# Nanobody designs against a Rhizobium arginyl tRNA synthetase N-terminal domain-containing protein

Target, possibly one domain of the protein: MSVKSAALAALASAYKLNGLEAAPSVVRSTKPEFGDLQCNDMMPLAKAAGKTARELAASVATAAHHDVFEDVSVAGPGFLNFRLSNETIAQRRQLCWEIPR

Starting nanobody, numbered sequentially along the chain: QVQLAESGGGLVQPGGSLRLSCSASGGIFRDYVMGWYRQAPGKQRELVASIFIGGGPWTNYADSVKGRFTISRDNVEKRVYLEMNNLKPEDTAVYYCNAEGQEGEYWGQGTQVTVSS

Here is the predicted structure of the unmutated complex.
């Protein structure tokens, strides 16, 4: 399972728990110090959820779980950041052919 | 470093219109929630409008300006606009362009809007 697929699965589960019917999206983090992947969906989804984007992001972050990630955190106005666990980083180094050459 | 520069402020009569512009440089423009804030003398700075394109188009407005102000952005020219119609004396303030990313916020120097007879 790719890291992107893991993030999308975690977000899909968290969206369902939060009553969100949108398809989740993620991109590679533009600032590595905040994480490995980021989700920018909270700003457009917040109004329909009846929350601020930061409030929705906090709720989604607490529900978005996957063993691949050490944490899912909120930054700025409601960006979600996914940080790979150290175990995942170590496993991928040992199995280098999982990353295309 | 994101750098922001506002323009388009001025003196206008009640009921008039102005269009503010903010040019942005540095950083990746699409990664920021762009916004307009205003501060009248002796008052706290308040959000007027914000716009973001990540995860789908999104805009937000303060209740006091809904229906009168429109925020928009030009991603090619890296500009944000505030079209202000039916201006009222209470809209008198310094208007600031703002960019908020994961690392924090950036502010322009502000442009004065004065609505007076």
């Amino acid at each position: 399972m790719s890291v992107k697929s893991a993030a999308l699965a975690a977000l899909a589960s968290a969206y369902k728990l939060n009553g969100l019917e949108a398809a989740p999206s993620v991109v590679r983090s533009t600032k590595p110090e905040f994480g490995d992947l980021q989700c920018n969906d909270m700003m457009p989804l917040a109004k329909a959820a009846g929350k601020t984007a930061r409030e929705l992001a906090a709720s989604v972050a607490t529900a978005a779980h996957h063993d691949v990630f050490e944490d899912v955190s909120v930054a700025g106005p409601g960006f979600l950041n996914f940080r790979l666990s150290n175990e995942t980083i170590a496993q991928r180094r040992q199995l280098c052919w999982e990353i295309p050459r | 470093q994101v750098q922001l520069a506002e323009s388009g402020g001025g003196l206008v009569q009640p009921g008039g219109s102005l269009r503010l512009s903010c040019s942005a440089s540095g950083g990746i423009f699409r990664d920021y929630v762009m916004g307009w804030y205003r501060q009248a003398p002796g008052k706290q700075r308040e959000l007027v409008a914000s716009i973001f394109i990540g995860g789908g188009p999104w805009t937000n407005y303060a209740d006091s300006v809904k229906g009168r102000f429109t925020i928009s952005r030009d991603n090619v020219e890296k500009r944000v606009y505030l079209e202000m119609n039916n201006l009222k004396p209470e809209d008198t303030a310094v208007y600031y362009c703002n960019a908020e990313g994961q690392e924090g916020e950036y502010w322009g120097q502000g442009t004065q809007v004065t609505v007076s007879s």

All structures and outcomes here are computed predictions; none comes from an assay.

## 1. F52N

In the starting design, the first running best, binder F52 in CDR2 packs against target N40, M43 and F79. The predicted interface with F52N is likely far worse. No reliable pose emerges, probably because a small polar amide cannot replace a ring against methionine and phenylalanine.

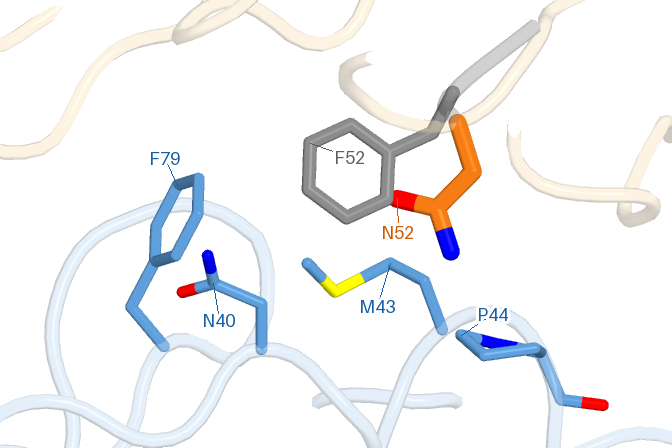
F52N on the earlier pose near target N40, M43, P44 and F79, with the old side chain gray, the new orange and target residues blue. Only one of the repeated predictions is pictured each time, with dashes for its possible hydrogen bonds; the text counts only contacts that most of the models share.

## 2. V33T+G101A

Binder V33 in CDR1 rests on target M43 and P77, while G101 in CDR3 grazes G76, P77 and F79. The pair is likely very detrimental to predicted binding relative to the running best. The complex has no dependable model. Threonine brings a hydroxyl to a nonpolar contact and alanine adds bulk where space may be short; either could be responsible.

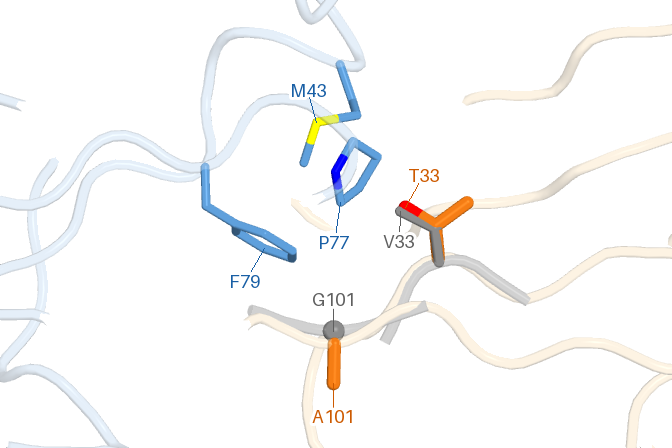
V33T+G101A on the earlier pose, with target M43, P77 and F79.

## 3. G55P

Binder G55 in CDR2 only brushes target N40, D41 and P44. According to the prediction, G55P makes the binder worse at holding the target. Proline reaches target V27, but binder W58 loses its hydrogen bond to the M43 backbone. The rigid ring may force the loop into a less suitable shape.

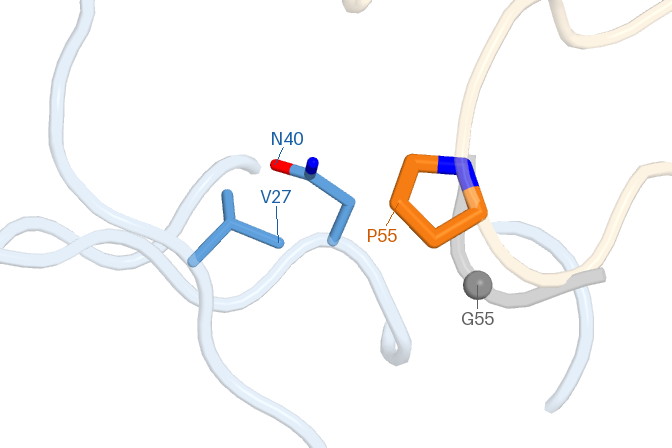
G55P with target V27 and N40, the old binder overlaid on the new pose.

## 4. E100Q

Binder E100 in CDR3 lies against target P77. With E100Q, the modelled interface is about equal to that of the running best, which stays unchanged. Glutamine keeps the P77 contact, suggesting that in this pose a side chain of the same shape serves without the charge.

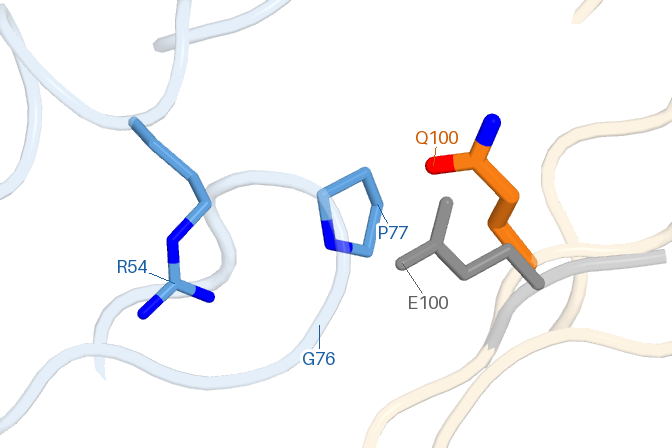
E100Q beside target R54, G76 and P77.

## 5. E100D+E103Y

Both binder glutamates are in CDR3, E100 against target P77 and E103 against F34. Relative to the running best, these changes are predicted to harm binding severely. The binder finds no convincing placement. Aspartate shortens the reach of one position and tyrosine enlarges the other, and their effects cannot be separated.

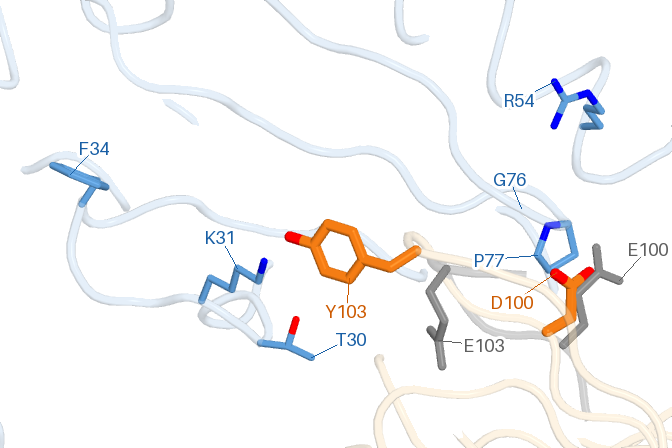
E100D+E103Y amid target T30, K31, F34, R54, G76 and P77.

## 6. F52H

Histidine replaces the binder ring that contacts target N40, M43 and F79. The prediction is that F52H leaves the binder much less able to hold the target. Its pose is uncertain. Histidine is aromatic but smaller and more polar, so together with F52N this suggests that the patch needs a large hydrophobic face.

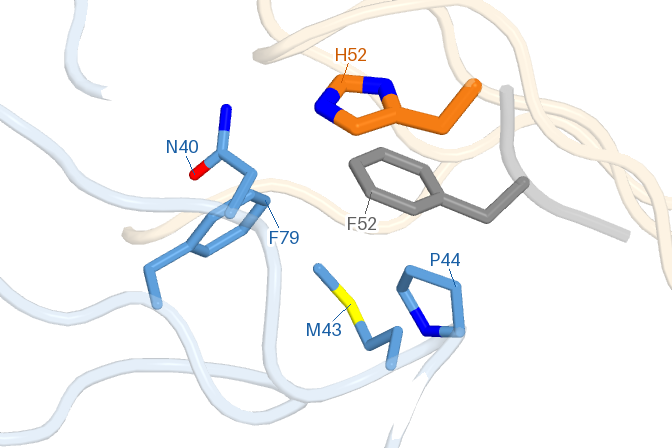
F52H near target N40, M43, P44 and F79.

## 7. V33Y+F52D

Binder V33 and F52 share target M43, with V33 also touching P77 and F52 touching N40 and F79. The computed interface for the pair is likely far poorer than that of the running best. No trustworthy pose results. A carboxylate on this greasy patch is a plausible cause, given the other polar replacements of F52, though tyrosine may also crowd position 33.

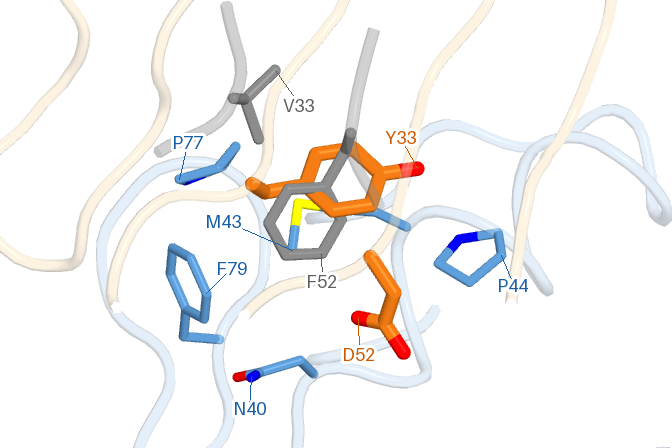
V33Y+F52D with target N40, M43, P44, P77 and F79.

## 8. Y32G+G54S

Binder Y32 in CDR1 makes only glancing contact with target K31, as does G54 in CDR2 with N40 and P44. Together the changes are expected to be highly detrimental to binding compared with the running best. The model settles on no clear pose. Such faint contacts do not explain the loss; removing the tyrosine might loosen CDR1 itself.

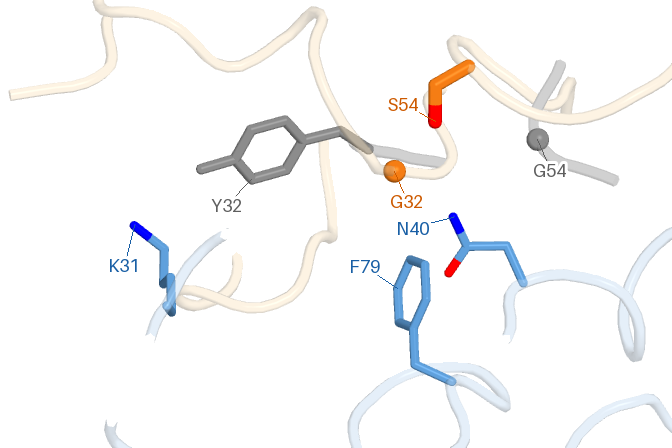
Y32G+G54S on the earlier pose, with target K31, N40 and F79.

## 9. G54Y+E103R

Binder G54 skims target N40 and P44, and E103 leans on F34. By the prediction, the pair makes the binder far worse at holding the target. There is no reliable pose to inspect. A stiff ring in CDR2 or the charge reversal in CDR3 could each be at fault.

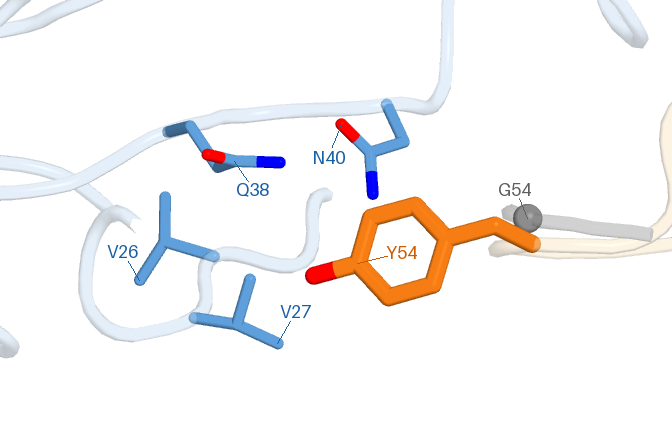
G54Y on the earlier pose, with target V26, V27, Q38 and N40.

## 10. D31F

Binder D31 in CDR1 packs against target T30 and hydrogen-bonds to it. The predicted interface with D31F falls far below that of the running best. Placement becomes uncertain. Phenylalanine cannot make that hydrogen bond, and its bulk probably fits poorly against this target loop.

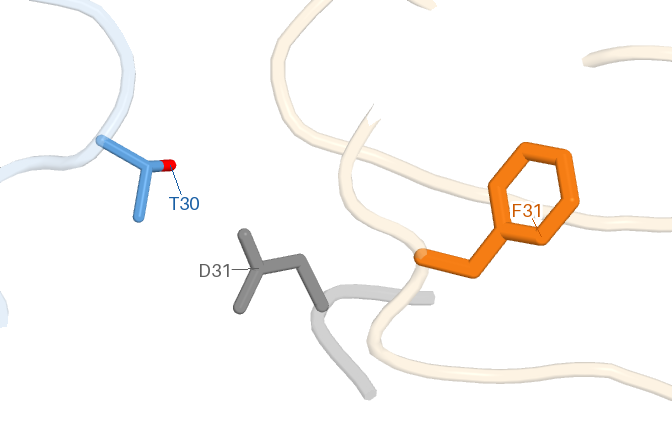
D31F on the earlier pose, beside target T30.

## 11. G54Q

This change acts alone on binder G54, which lightly touches target N40 and P44. G54Q is likely neutral for predicted binding, and the running best stands. Glutamine packs on N40 and hydrogen-bonds to it, perhaps gaining only enough to pay for immobilizing a flexible side chain. Glycine therefore appears dispensable here, and the results of designs 8 and 9 may stem from their other changes.

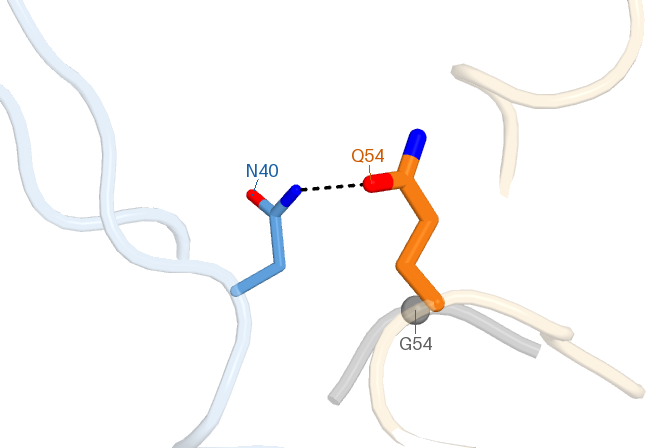
G54Q beside target N40.

## 12. W58Y

Binder W58 in CDR2 covers M43 and P44 on a target helix and hydrogen-bonds to the M43 backbone. According to the prediction, W58Y makes the binder better at holding the target, and it becomes the running best. Tyrosine keeps both packing contacts without the hydrogen bond. That bond seems unnecessary, and the smaller ring may sit more easily on the helix.

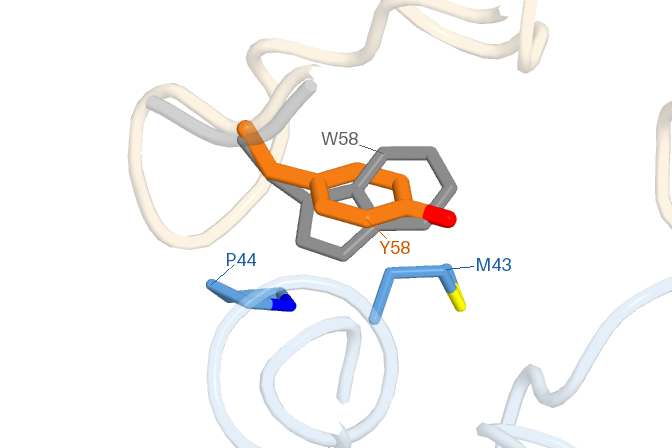
W58Y against target M43 and P44.

## 13. G56R

Binder G56 in CDR2 has just a faint contact with target P44. The modelled interface with G56R is likely better than that of the running best, so it is carried forward with Y58.

Arginine packs against target D41, forms a salt bridge with it and hydrogen-bonds to the A23 backbone, while its own backbone bonds to N40. Elsewhere, binder E100 loses a salt bridge to target R54 that the previous running best shows, and E103 loses contact with target K31. A long cationic side chain reaching both an acid and a backbone apparently outweighs those losses.

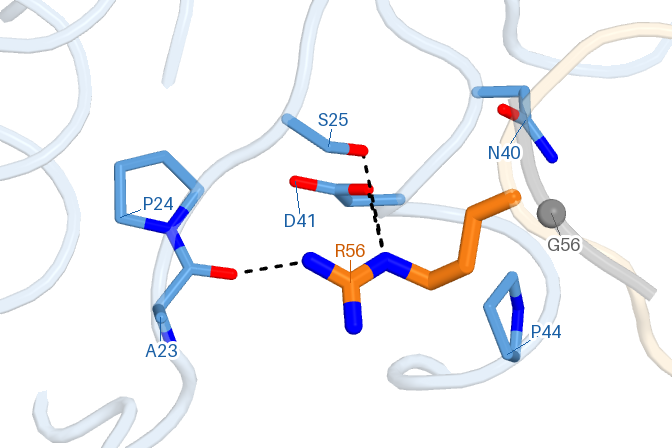
G56R with target A23, P24, S25, N40, D41 and P44, the old binder overlaid on the new pose.

## 14. G55V+Y58V

In CDR2, binder G55 now grazes target V27 and N40, and Y58 packs on M43 and P44. The pair is likely beneficial for predicted binding, and both valines join R56 in the new running best.

V55 packs against target S25 and makes a backbone hydrogen bond to N40. V58 retains M43 and P44 and adds K47. Compact branched side chains may let the loop settle closer to the target, though neither change can be credited separately.

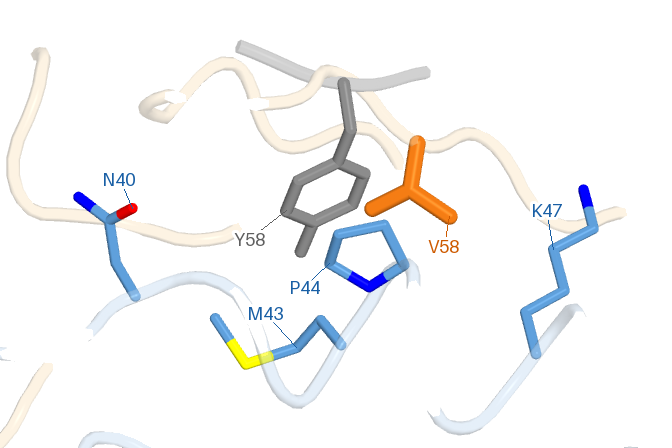
Y58V with target N40, M43, P44 and K47.

## 15. E100V

In the running best, binder E100 again forms a salt bridge with target R54, besides touching P77. E100V is predicted to make the binder far worse at holding the target. Valine keeps P77 and binder V33 gains contact with M43, but the bridge is gone. Since E100Q was neutral in an earlier pose without that bridge, length and polarity may matter as well as charge.

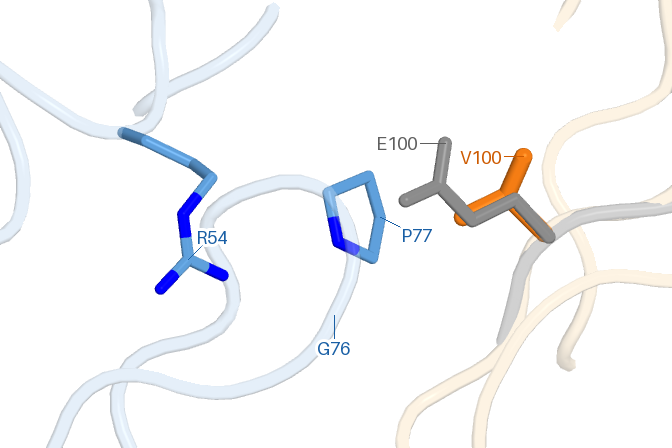
E100V near target R54, G76 and P77.

## 16. V55L+T59V

Binder V55 packs on target S25 and bonds to N40 through its backbone; T59, also in CDR2, has a backbone hydrogen bond to K47. The pair's computed interface is likely far worse than that of the running best.

L55 hardly reaches S25, V59 has no stable contact, and binder R56 stops packing on target D41. Both backbone bonds disappear although the atoms that made them remain, which suggests that one or both changes shift the loop.

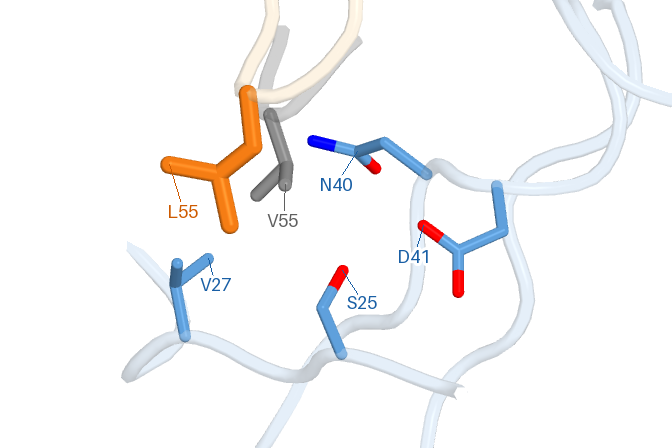
V55L with target S25, V27, N40 and D41.

## 17. V58Y+E100D

Binder V58 contacts target M43, P44 and K47, while E100 touches P77 and pairs with R54. Relative to the running best, the combination is expected to be strongly detrimental to binding.

Y58 loses K47, and D100 keeps P77 without the salt bridge. Binder V33 gains M43, while Q102 loses A75. Aspartate is probably too short for R54, and tyrosine at 58 has served in earlier running bests, so position 100 is the likelier cause, though it is not isolated.

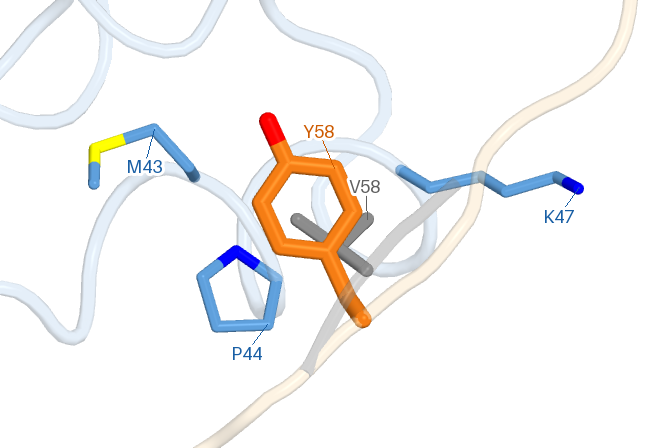
V58Y beside target M43, P44 and K47.

## 18. D31S+R56N

Binder D31 packs and hydrogen-bonds at target T30. R56 bridges to D41, packs on D41 and P44, and bonds to the A23 backbone. According to the prediction, the pair leaves the binder far worse at holding the target than the running best. No credible pose remains. Asparagine lacks arginine's reach and charge, and serine may fall short of T30, so both sites could suffer.

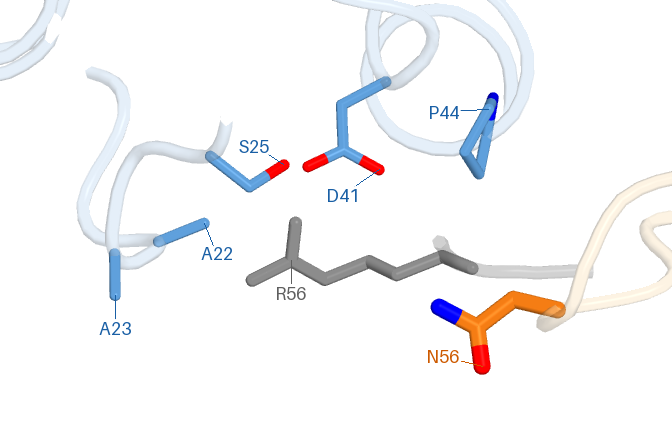
R56N on the earlier pose, with target A22, A23, S25, D41 and P44.

## 19. G101L

Binder G101 in CDR3 just brushes target G76 and P77. The predicted interface with G101L is likely much worse than that of the running best. The pose is unresolved. Leucine may not fit, or the loop may need a backbone shape that glycine allows; both readings agree with design 2, which includes G101A.

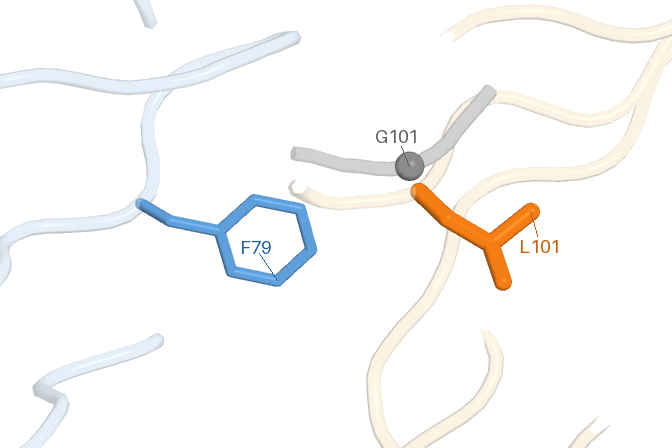
G101L near target F79.

## The overall best and what the target wants

Design 14 is the overall best, differing from the start by G55V+G56R+W58V. It is predicted to bind far better than the starting nanobody, and its interface is modelled with confidence.

Final sequence: QVQLAESGGGLVQPGGSLRLSCSASGGIFRDYVMGWYRQAPGKQRELVASIFIGVRPVTNYADSVKGRFTISRDNVEKRVYLEMNNLKPEDTAVYYCNAEGQEGEYWGQGTQVTVSS

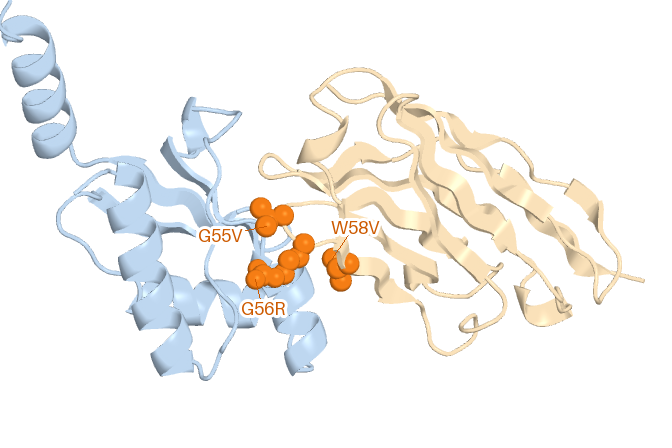
The whole final complex, with the target pale blue, the binder pale orange and side chains that differ from the start as orange spheres.

The predictions favor a hydrophobic center, with binder F52 against target N40, M43 and F79 and V33 on P77. Around it, they favor arginine at binder position 56 to reach target D41 and the A23 backbone. Compact valines at 55 and 58, supported as a pair, fit target S25 and the helix bearing M43, P44 and K47. Backbone hydrogen bonds from binder V55 to N40 and from T59 to K47 appear to secure CDR2.

In the other loops, the predictions favor keeping binder D31 for its hydrogen bond to target T30, a long polar side chain at 100, preferably glutamate to pair with R54, and glycine at 101. Binder I28 also packs on T30, while Q102 contacts F34, A75 and F79 and hydrogen-bonds to N81; neither has been varied.

The changes to avoid, by these predictions, are polar replacements of F52, proline at 55, valine at 100 and bulky hydrophobic side chains at 31 or 101. Aspartate at 100 and leucine at 55 are also suspect, although each appears only alongside another change.